# Mutating a minibinder against a Falsirhodobacter SRPBCC protein

The target is an SRPBCC family protein from Falsirhodobacter, possibly a single domain of it.

Target sequence: MKFTSTGDINAPTEYVFARMSDFEAWERSIRKRNTVATRSPGPIQPGTTWNAQFRLRGAMRNMTVTLVSVDPGRQIRLALADPSLDVDIVLDLLALAPEQSRVVATLDLRPRNLTARLLVQSLRLARTKVQGQLDQRIAQWARNVSDESRVRGTAAAQ

Starting binder sequence: DEEKKLEIIIKATAEIIKYDDDNADDFFEIVKKINPDGYELFLKVFDKYEIFMKFIFGDDDDDE

Backbone model:
Amino acid sequence: MKFTSTGDINAPTEYVFARMSDFEAWERSIRKRNTVATRSPGPIQPGTTWNAQFRLRGAMRNMTVTLVSVDPGRQIRLALADPSLDVDIVLDLLALAPEQSRVVATLDLRPRNLTARLLVQSLRLARTKVQGQLDQRIAQWARNVSDESRVRGTAAAQ
Amino acid sequence: DEEKKLEIIIKATAEIIKYDDDNADDFFEIVKKINPDGYELFLKVFDKYEIFMKFIFGDDDDDE
């Protein structure tokens, strides 16, 4: 099952990609949500993993994220996995104009057992709701990056 | 039958998703009553949904 969402950003692709690939900022954001995030040793590169641990309904849960690939200025691929569900995340970046970029986020959910198959079928029945949440998230991120780029340009003039 | 049991789980989970958990407790009680043999599987399905939503969307998008 795939979800795709697009965000248009008023910024050069170089700036947008730097924001997309700022994994340390991602880690800081996750930690603010009372979530423990640990990263595998070494530099952040394809093969790096994060384990995000959080409490849900009184029990600890976790999710493992793998950085699969980085194509500078163009694409980032992530993989989320647990025993029941694989999620591929692809972030594509397109230059529309010198100060206009487009991000395309694609989520591909692949169930591995009965539990996840039932989840995916429930998501199909509620597709409009889930798509709307993804679109809202992408649009907010796109607005944030556009605003940051505008403020940076105003202050630096370069 | 087994297909009916799975269908109840799918539909109950989808309704909770559509209404953002406002009615979740009511749906839990309905599933427990009409599909007792499938109730544990329903809890597992809903747990996976909550994990997925927590990770992908997070709490900071709602009211952080």
């Amino acid at each position: 099952m795939k979800f795709t969402s697009t965000g248009d950003i008023n910024a050069p692709t170089e700036y947008v990609f730097a924001r997309m690939s700022d994994f340390e900022a991602w880690e800081r954001s996750i930690r603010k949500r009372n979530t423990v995030a640990t990263r595998s040793p070494g530099p952040i590169q394809p093969g790096t993993t994060w384990n995000a641990q959080f409490r849900l309904r009184g029990a600890m849960r976790n999710m493992t994220v793998t950085l699969v690939s980085v194509d500078p200025g163009r694409q980032i691929r992530l993989a989320l996995a647990d025993p029941s569900l694989d999620v591929d995340i692809v972030l594509d970046l397109l230059a529309l104009a010198p100060e206009q970029s487009r991000v395309v986020a694609t989520l591909d959910l692949r169930p591995r057992n009965l539990t996840a198959r039932l989840l995916v079928q429930s998501l199909r029945l509620a597709r409009t709701k889930v798509q709307g949440q993804l679109d809202q998230r992408i649009a907010q991120w796109a607005r944030n990056v556009s605003d940051e780029s505008r403020v940076r340009g105003t202050a630096a003039a370069q | 039958d087994e297909e009916k049991k799975l269908e109840i789980i799918i539909k109950a989970t989808a309704e909770i998703i559509k209404y953002d958990d406002d009615n979740a407790d009511d749906f839990f009680e309905i599933v427990k009553k009409i599909n007792p043999d499938g109730y544990e599987l329903f809890l597992k399905v809903f747990d996976k949904y909550e994990i997925f939503m927590k990770f992908i969307f997070g709490d900071d998008d709602d009211d952080e």

All structures and binding changes here are computed by a model, not measured.

## Helix 3 and its partners around target Phe54

The first variant makes Lys18Glu and Lys54Tyr in the parent sequence, the best binder so far. Binder Lys18 rests against target Ala126, and Lys54 against target Phe54. The pair is predicted to be neutral and is not kept. Glu18 only grazes target Ala126 and Lys129, while Tyr54 reaches target Leu56 as well as Phe54. Either both mutations matter little or their effects cancel.

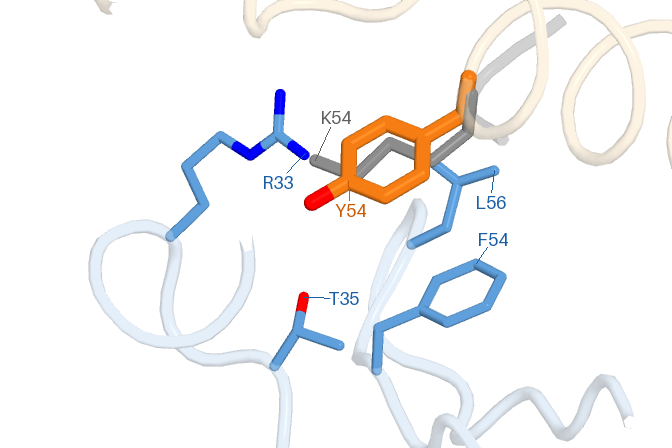
Lys54Tyr near target Arg33, Thr35, Phe54 and Leu56, with the old side chain gray, the new one orange and target residues blue. Dashes in these pictures mark polar contacts in a single prediction; some don't hold up in repeat predictions, and the text doesn't count them.

Lys54Tyr returns with Asp20Gly and Phe46Tyr. Binder Asp20 forms a salt bridge with target Lys129, Phe46 brushes target Arg57, and Lys54 meets target Phe54. Predicted binding is stronger, and all three mutations enter the parent sequence. Gly20 and Tyr46 make no lasting contact, while Tyr54 again spans target Phe54 and Leu56. An aromatic ring plausibly suits that nonpolar patch, but the gain cannot be assigned to it alone.

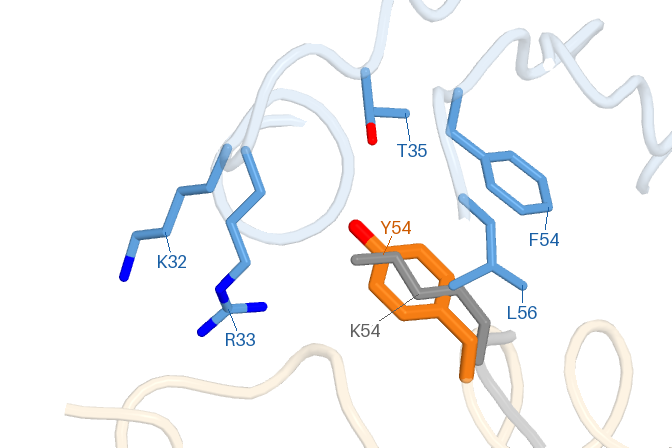
Lys54Tyr with target Lys32, Arg33, Thr35, Phe54 and Leu56.

Glu50Leu and Ile56Leu both alter helix 3. Binder Glu50 forms a salt bridge with target Arg57, and Ile56 sits against target Leu107. This variant outperforms in silico and becomes the parent sequence. Leu50 lies along target Leu56 and Arg57, binder Leu56 turns to target Leu80, and Tyr49 loses touch with target Leu123. Nonpolar packing, including against the arginine's carbon chain, may repay the lost salt bridge.

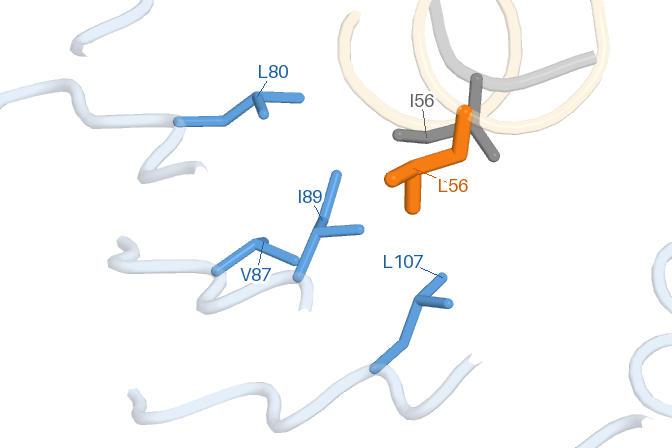
Ile56Leu among target Leu80, Val87, Ile89 and Leu107.

## Helices 1 and 2 and the chain ends

The next variant combines Leu6Arg, Ile8Ala and Ile34Glu. Binder Leu6 leans on target Leu118, and neither isoleucine holds a contact with the target. The predicted effect is negative, so the parent sequence stands. Arg6 reaches target Leu114 and Leu118, while Ala8 and Glu34 stay clear. A charge beside two leucines may be unfavorable, or removing the isoleucines may loosen the binder's own fold.

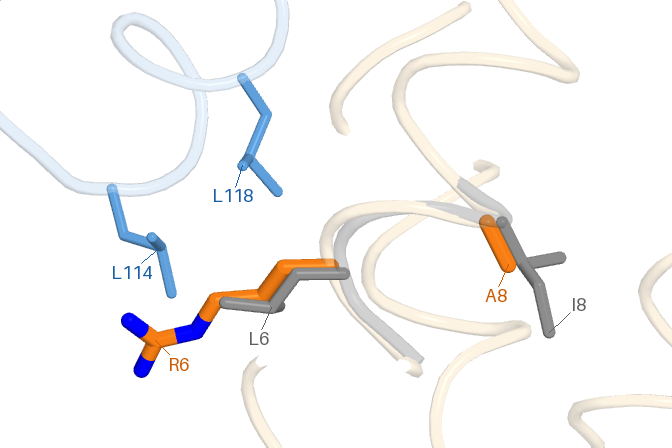
Leu6Arg and Ile8Ala, shown with target Leu114 and Leu118.

Asp1Ser and Glu64Gln change the binder's terminal residues, neither of which engages the target. The variant ranks better, and both mutations are carried forward. The new residues also remain free of the target, so contacts do not explain the gain. Removing negative charge from a very acidic binder is one possible cause.

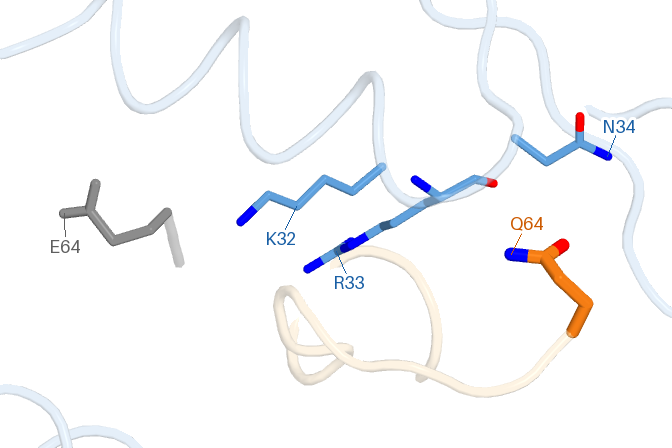
Glu64Gln near target Lys32, Arg33 and Asn34, with the old binder laid onto the new pose.

## The middle of helix 3 and its surroundings

Ala24Lys is paired with Phe55Ala. Binder Ala24 has no regular target partner, whereas Phe55 nestles among target Ala52, Met63, Val65 and Leu80. Predicted binding is about the same, and the parent sequence is retained. Ala55 keeps only target Met63, and Lys24 skims target Arg57. Meanwhile binder Phe52 gains target Leu123 and Tyr54 hydrogen-bonds to target Thr35, which may offset the missing ring.

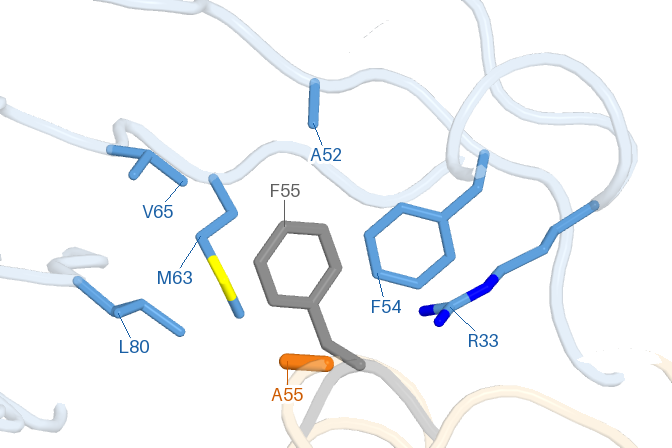
Phe55Ala with target Arg33, Ala52, Phe54, Met63, Val65 and Leu80.

Lys18Glu, Tyr49Ala and Ile51Val come next. In the parent sequence, these binder positions touch target Ala126, Leu119 and Arg61, respectively. Predicted binding is far weaker, and the variant is dropped. The model cannot place the binder reliably, so there are no new contacts to read. Shrinking two helix 3 side chains may remove support, although this variant cannot separate the mutations.

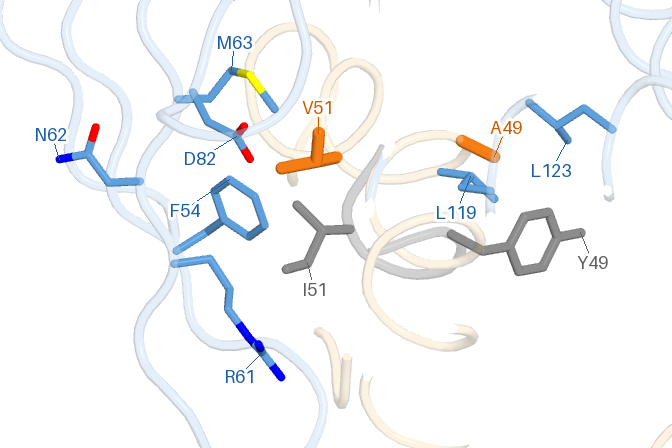
Ile51Val and Tyr49Ala, laid onto the parent's pose, with target Phe54, Arg61, Met63, Asp82, Leu119 and Leu123.

Another variant makes only Lys18Glu and Tyr49Ala, changing the residues that meet target Ala126 and Leu119. It underperforms in silico by a wide margin and is discarded. Again no dependable pose emerges, so Ile51Val is not needed for the loss. Since Lys18Glu appeared earlier in a neutral variant, suspicion falls on Tyr49Ala, which strips a large ring from the target's leucine-rich helix.

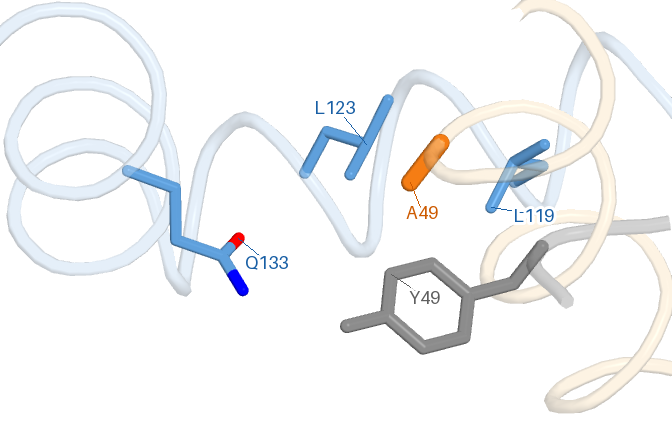
Tyr49Ala, laid onto the parent's pose, with target Leu119, Leu123 and Gln133.

Asp21Tyr, Asp47Tyr and Phe52Ala are made together. Binder Asp21 and Asp47 form salt bridges with target Arg57 and Arg61, respectively, and Phe52 presses against target Val87. The combination is predicted to be strongly deleterious and is rejected. Its binding mode is uncertain. Losing charge pairing and nonpolar bulk at once could explain the result, with no single mutation isolated.

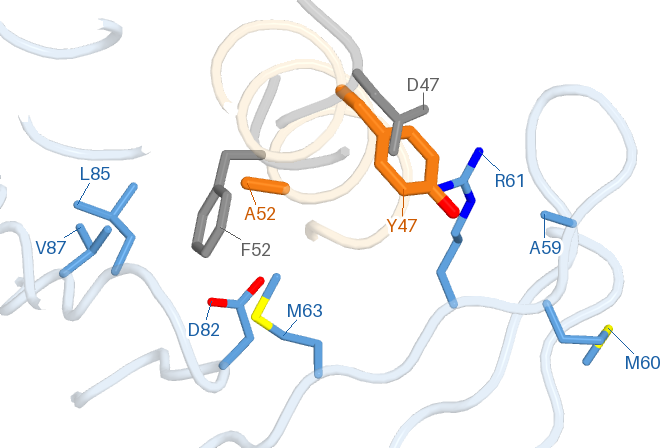
Asp47Tyr and Phe52Ala, laid onto the parent's pose, with target Arg61, Met63, Asp82, Leu85 and Val87.

Phe52Leu comes with Asp59Ile. Binder Phe52 contacts target Val87, and Asp59 lightly touches target Arg33. The variant ranks level with the parent sequence, which stays. Leu52 settles against target Leu85, Ile59 has no lasting partner, and binder Leu50 and Ile51 gain target Leu56 and Phe54, respectively. Leucine apparently supplies enough nonpolar bulk to stand in for the ring.

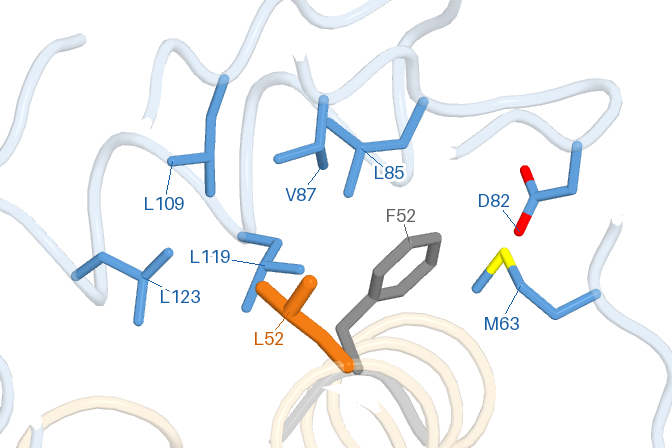
Phe52Leu with target Met63, Asp82, Leu85, Val87, Leu109, Leu119 and Leu123.

Lys48Phe and Tyr54Leu are next. Binder Lys48 forms a salt bridge with target Asp82 and a hydrogen bond with target Ser84, while Tyr54 covers target Phe54 and Leu56. The predicted effect is strongly negative, and neither mutation is kept. The binder shifts, bringing Phe48 to target Val87 and Leu54 to target Ile30. Binder Tyr49, Leu50 and Ile51 lose their usual partners. Lysine's polar contacts may hold helix 3 in register, though Tyr54Leu could contribute.

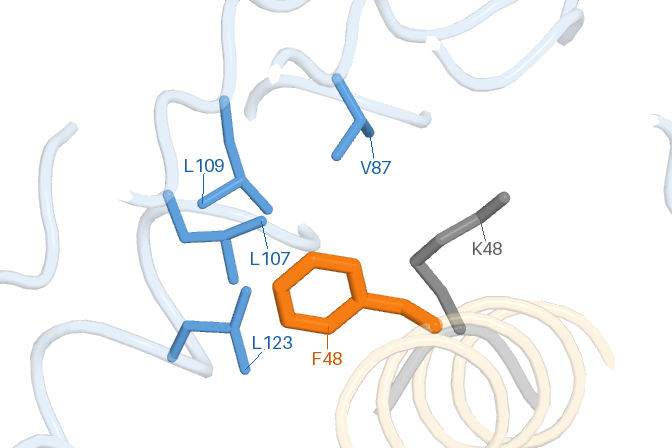
Lys48Phe with target Val87, Leu107, Leu109 and Leu123, with the old binder laid onto the new pose.

Lys18Phe and Ile51Glu replace binder residues that lie against target Ala126 and Arg61, respectively. The pair is predicted to be neutral, leaving the parent sequence unchanged. Phe18 only brushes target Ala126. Glu51 forms a salt bridge with target Arg61 and meets target Phe54 and Met63, but it also approaches the like-charged target Asp82. Binder Lys48 loses its hydrogen bond to target Ser84. These costs may cancel the new attraction.

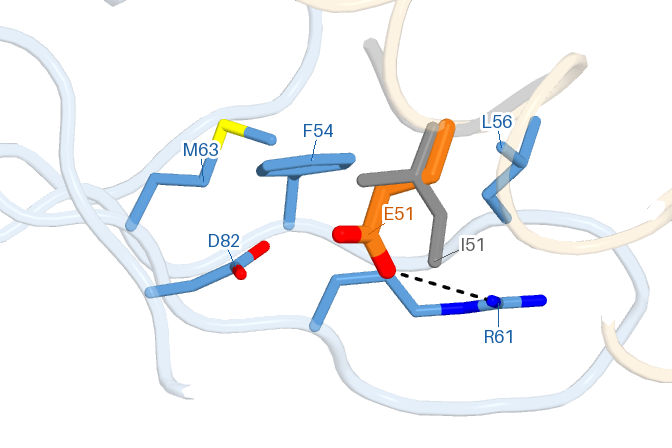
Ile51Glu with target Phe54, Leu56, Arg61, Met63 and Asp82.

Phe52Leu reappears with Asp60Thr. Binder Phe52 sits against target Val87, and Asp60 grazes target Lys32. The variant performs on a par with the parent sequence in silico and is not adopted. Leu52 again finds target Leu85, while Thr60 skims target Arg137. The repeated result suggests that position 52 does not require an aromatic side chain.

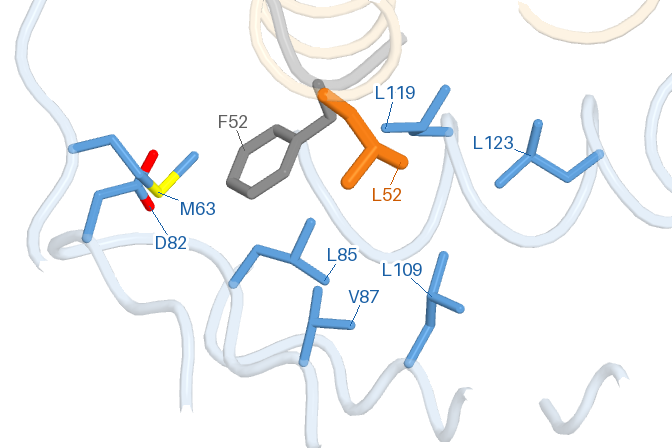
Phe52Leu beside target Leu85 and Val87, with Met63, Asp82, Leu109, Leu119 and Leu123 also drawn.

## The target's arginines and strand surface

Asp21Arg accompanies Leu56Phe. Binder Asp21 pairs with target Arg57, and binder Leu56 contacts target Leu107 in the current parent's model. The variant ranks far worse and is set aside. No trustworthy pose is found. Arginine at 21 could turn attraction to target Arg57 into repulsion, which fits the earlier loss in the variant containing Asp21Tyr. The larger ring at 56 is not ruled out.

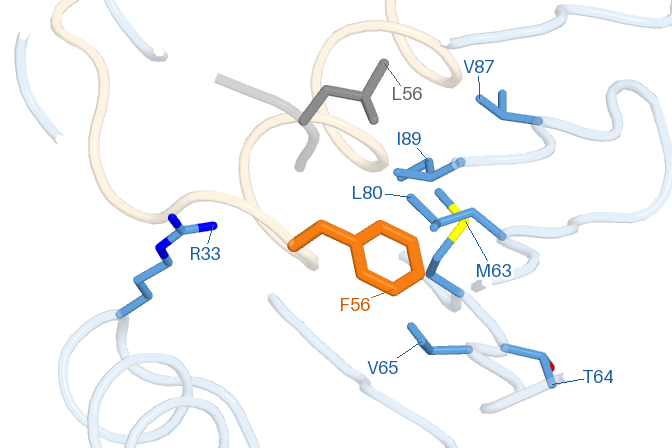
Leu56Phe, laid onto the parent's pose, with target Arg33, Met63, Val65, Leu80, Val87 and Ile89.

Ile9Thr is combined with Asp47Glu. Binder Ile9 lightly touches target Leu118 and Ser122, and Asp47 forms its salt bridge with target Arg61. Predicted binding is weaker, so the parent sequence remains. Thr9 keeps the same faint contacts and Glu47 preserves the salt bridge, although binder Ile17 loses target Ser122. The contacts offer little explanation, but threonine's poor helix propensity may unsettle helix 1.

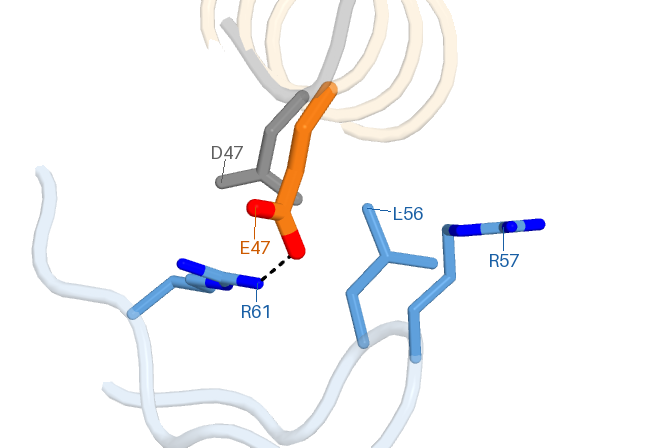
Asp47Glu near target Leu56, Arg57 and Arg61.

Ile9Leu, Lys18Phe and Asp60Tyr form the next variant. Binder Ile9 brushes target Leu118 and Ser122, Lys18 rests on target Ala126, and Asp60 grazes target Lys32. The set is predicted to be strongly deleterious and is not kept. Leu9 and Phe18 make only faint contacts, while Tyr60 lies against target Ser29 and Arg137. Nothing here clearly accounts for the loss. Lys18Phe was tolerated in an earlier variant, which points tentatively to position 9 or 60.

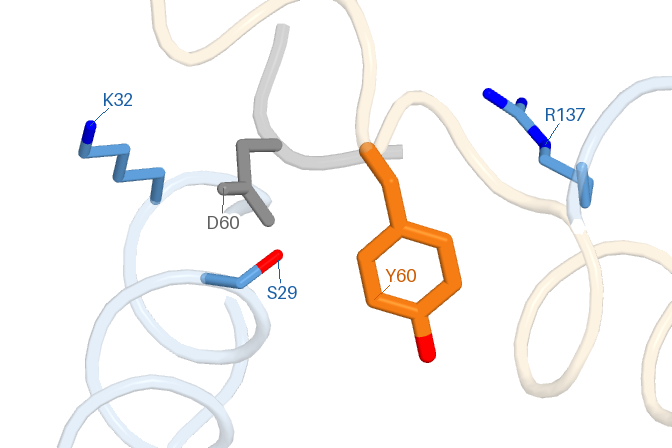
Asp60Tyr with target Ser29, Lys32 and Arg137.

Tyr54Lys restores the starting residue, alongside Leu56Phe. Binder Tyr54 covers target Phe54 and Leu56, and binder Leu56 meets target Leu107. The predicted effect is negligible, and the parent sequence stays. Lys54 merely skims target Arg33, but Phe56 fits among target Leu80, Val87, Ile89 and Leu107, with a backbone hydrogen bond to target Arg137. Gains at 56 may balance losses at 54. Because the ring can fit here, Asp21Arg becomes the likelier cause of the earlier loss involving Leu56Phe.

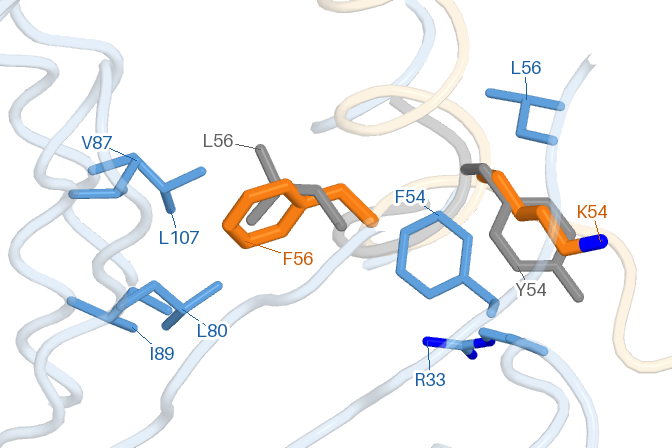
Leu56Phe and Tyr54Lys with target Arg33, Phe54, Leu56, Leu80, Val87, Ile89 and Leu107.

## The target helix around Leu119 and Ser122

Ala14Leu is paired with Tyr49Met. Binder Ala14 sits close against target Ser122 and Leu125, and Tyr49 against target Leu119. Predicted binding is much weaker, and the variant is rejected. The model settles on no reliable arrangement. Leucine may crowd the space where the helices meet, or methionine may be a poor substitute for the ring, consistent with both Tyr49Ala variants.

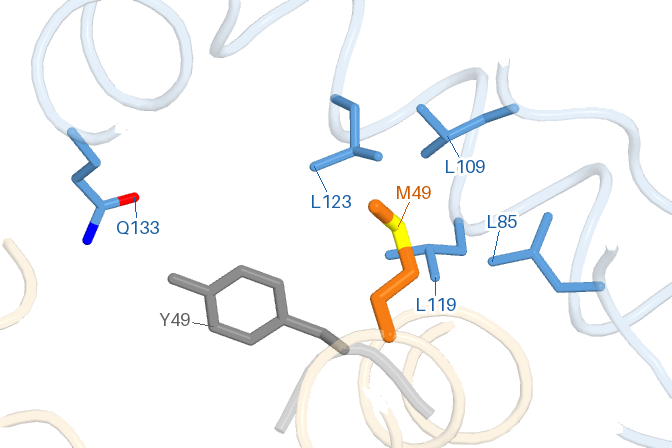
Tyr49Met, laid onto the parent's pose, with target Leu85, Leu109, Leu119, Leu123 and Gln133.

## What this target wants from a binder

The best design carries Asp1Ser, Asp20Gly, Phe46Tyr, Glu50Leu, Lys54Tyr, Ile56Leu and Glu64Gln. It ranks far better than the start in silico, and its interface is predicted with confidence.

Final binder sequence: SEEKKLEIIIKATAEIIKYGDDNADDFFEIVKKINPDGYELFLKVYDKYLIFMYFLFGDDDDDQ

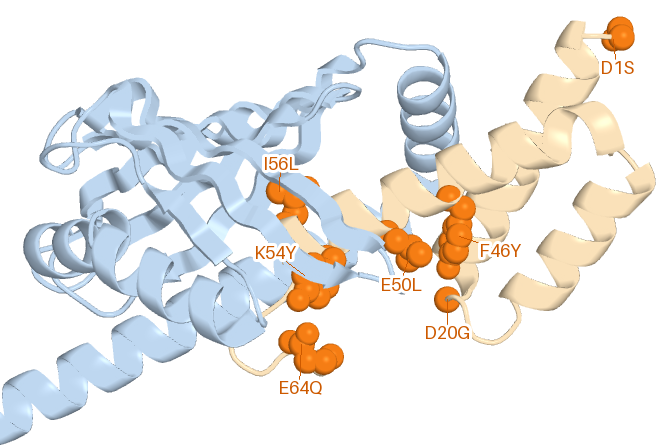
The whole final complex, with the target pale blue, the binder pale orange and side chains that differ from the start as orange spheres.

The predictions favor a largely nonpolar interface. Binder Leu6, Ile10, Thr13, Ala14, Ile17, Leu41 and Val45 line the target helix from Leu114 to Ala126, and Phe57 meets target Gln133, Leu134 and Arg137. Most of these were never mutated, so their roles rest on modelled contacts.

On helix 3, the predictions favor tyrosine at 49 against target Leu119, leucine at 50 along target Arg57, and tyrosine at 54 over target Phe54 and Leu56. Positions 52 and 56 appear to accept leucine or phenylalanine against the target's nonpolar strands. Position 55 tolerates alanine in one variant despite the ring's extensive packing.

The favored charge pairs are binder Asp21 with target Arg57, Asp47 with target Arg61, and Lys48 with target Asp82. Uncharged residues at the chain ends also rank better.

The predictions argue against replacing Tyr49, Asp21 or Lys48, since every variant that does so ranks far worse. They also suggest caution with bulk at 14, charge at 6, and substitutions at 9 or 47. Each of these changes came with other mutations, so the warnings remain inferences.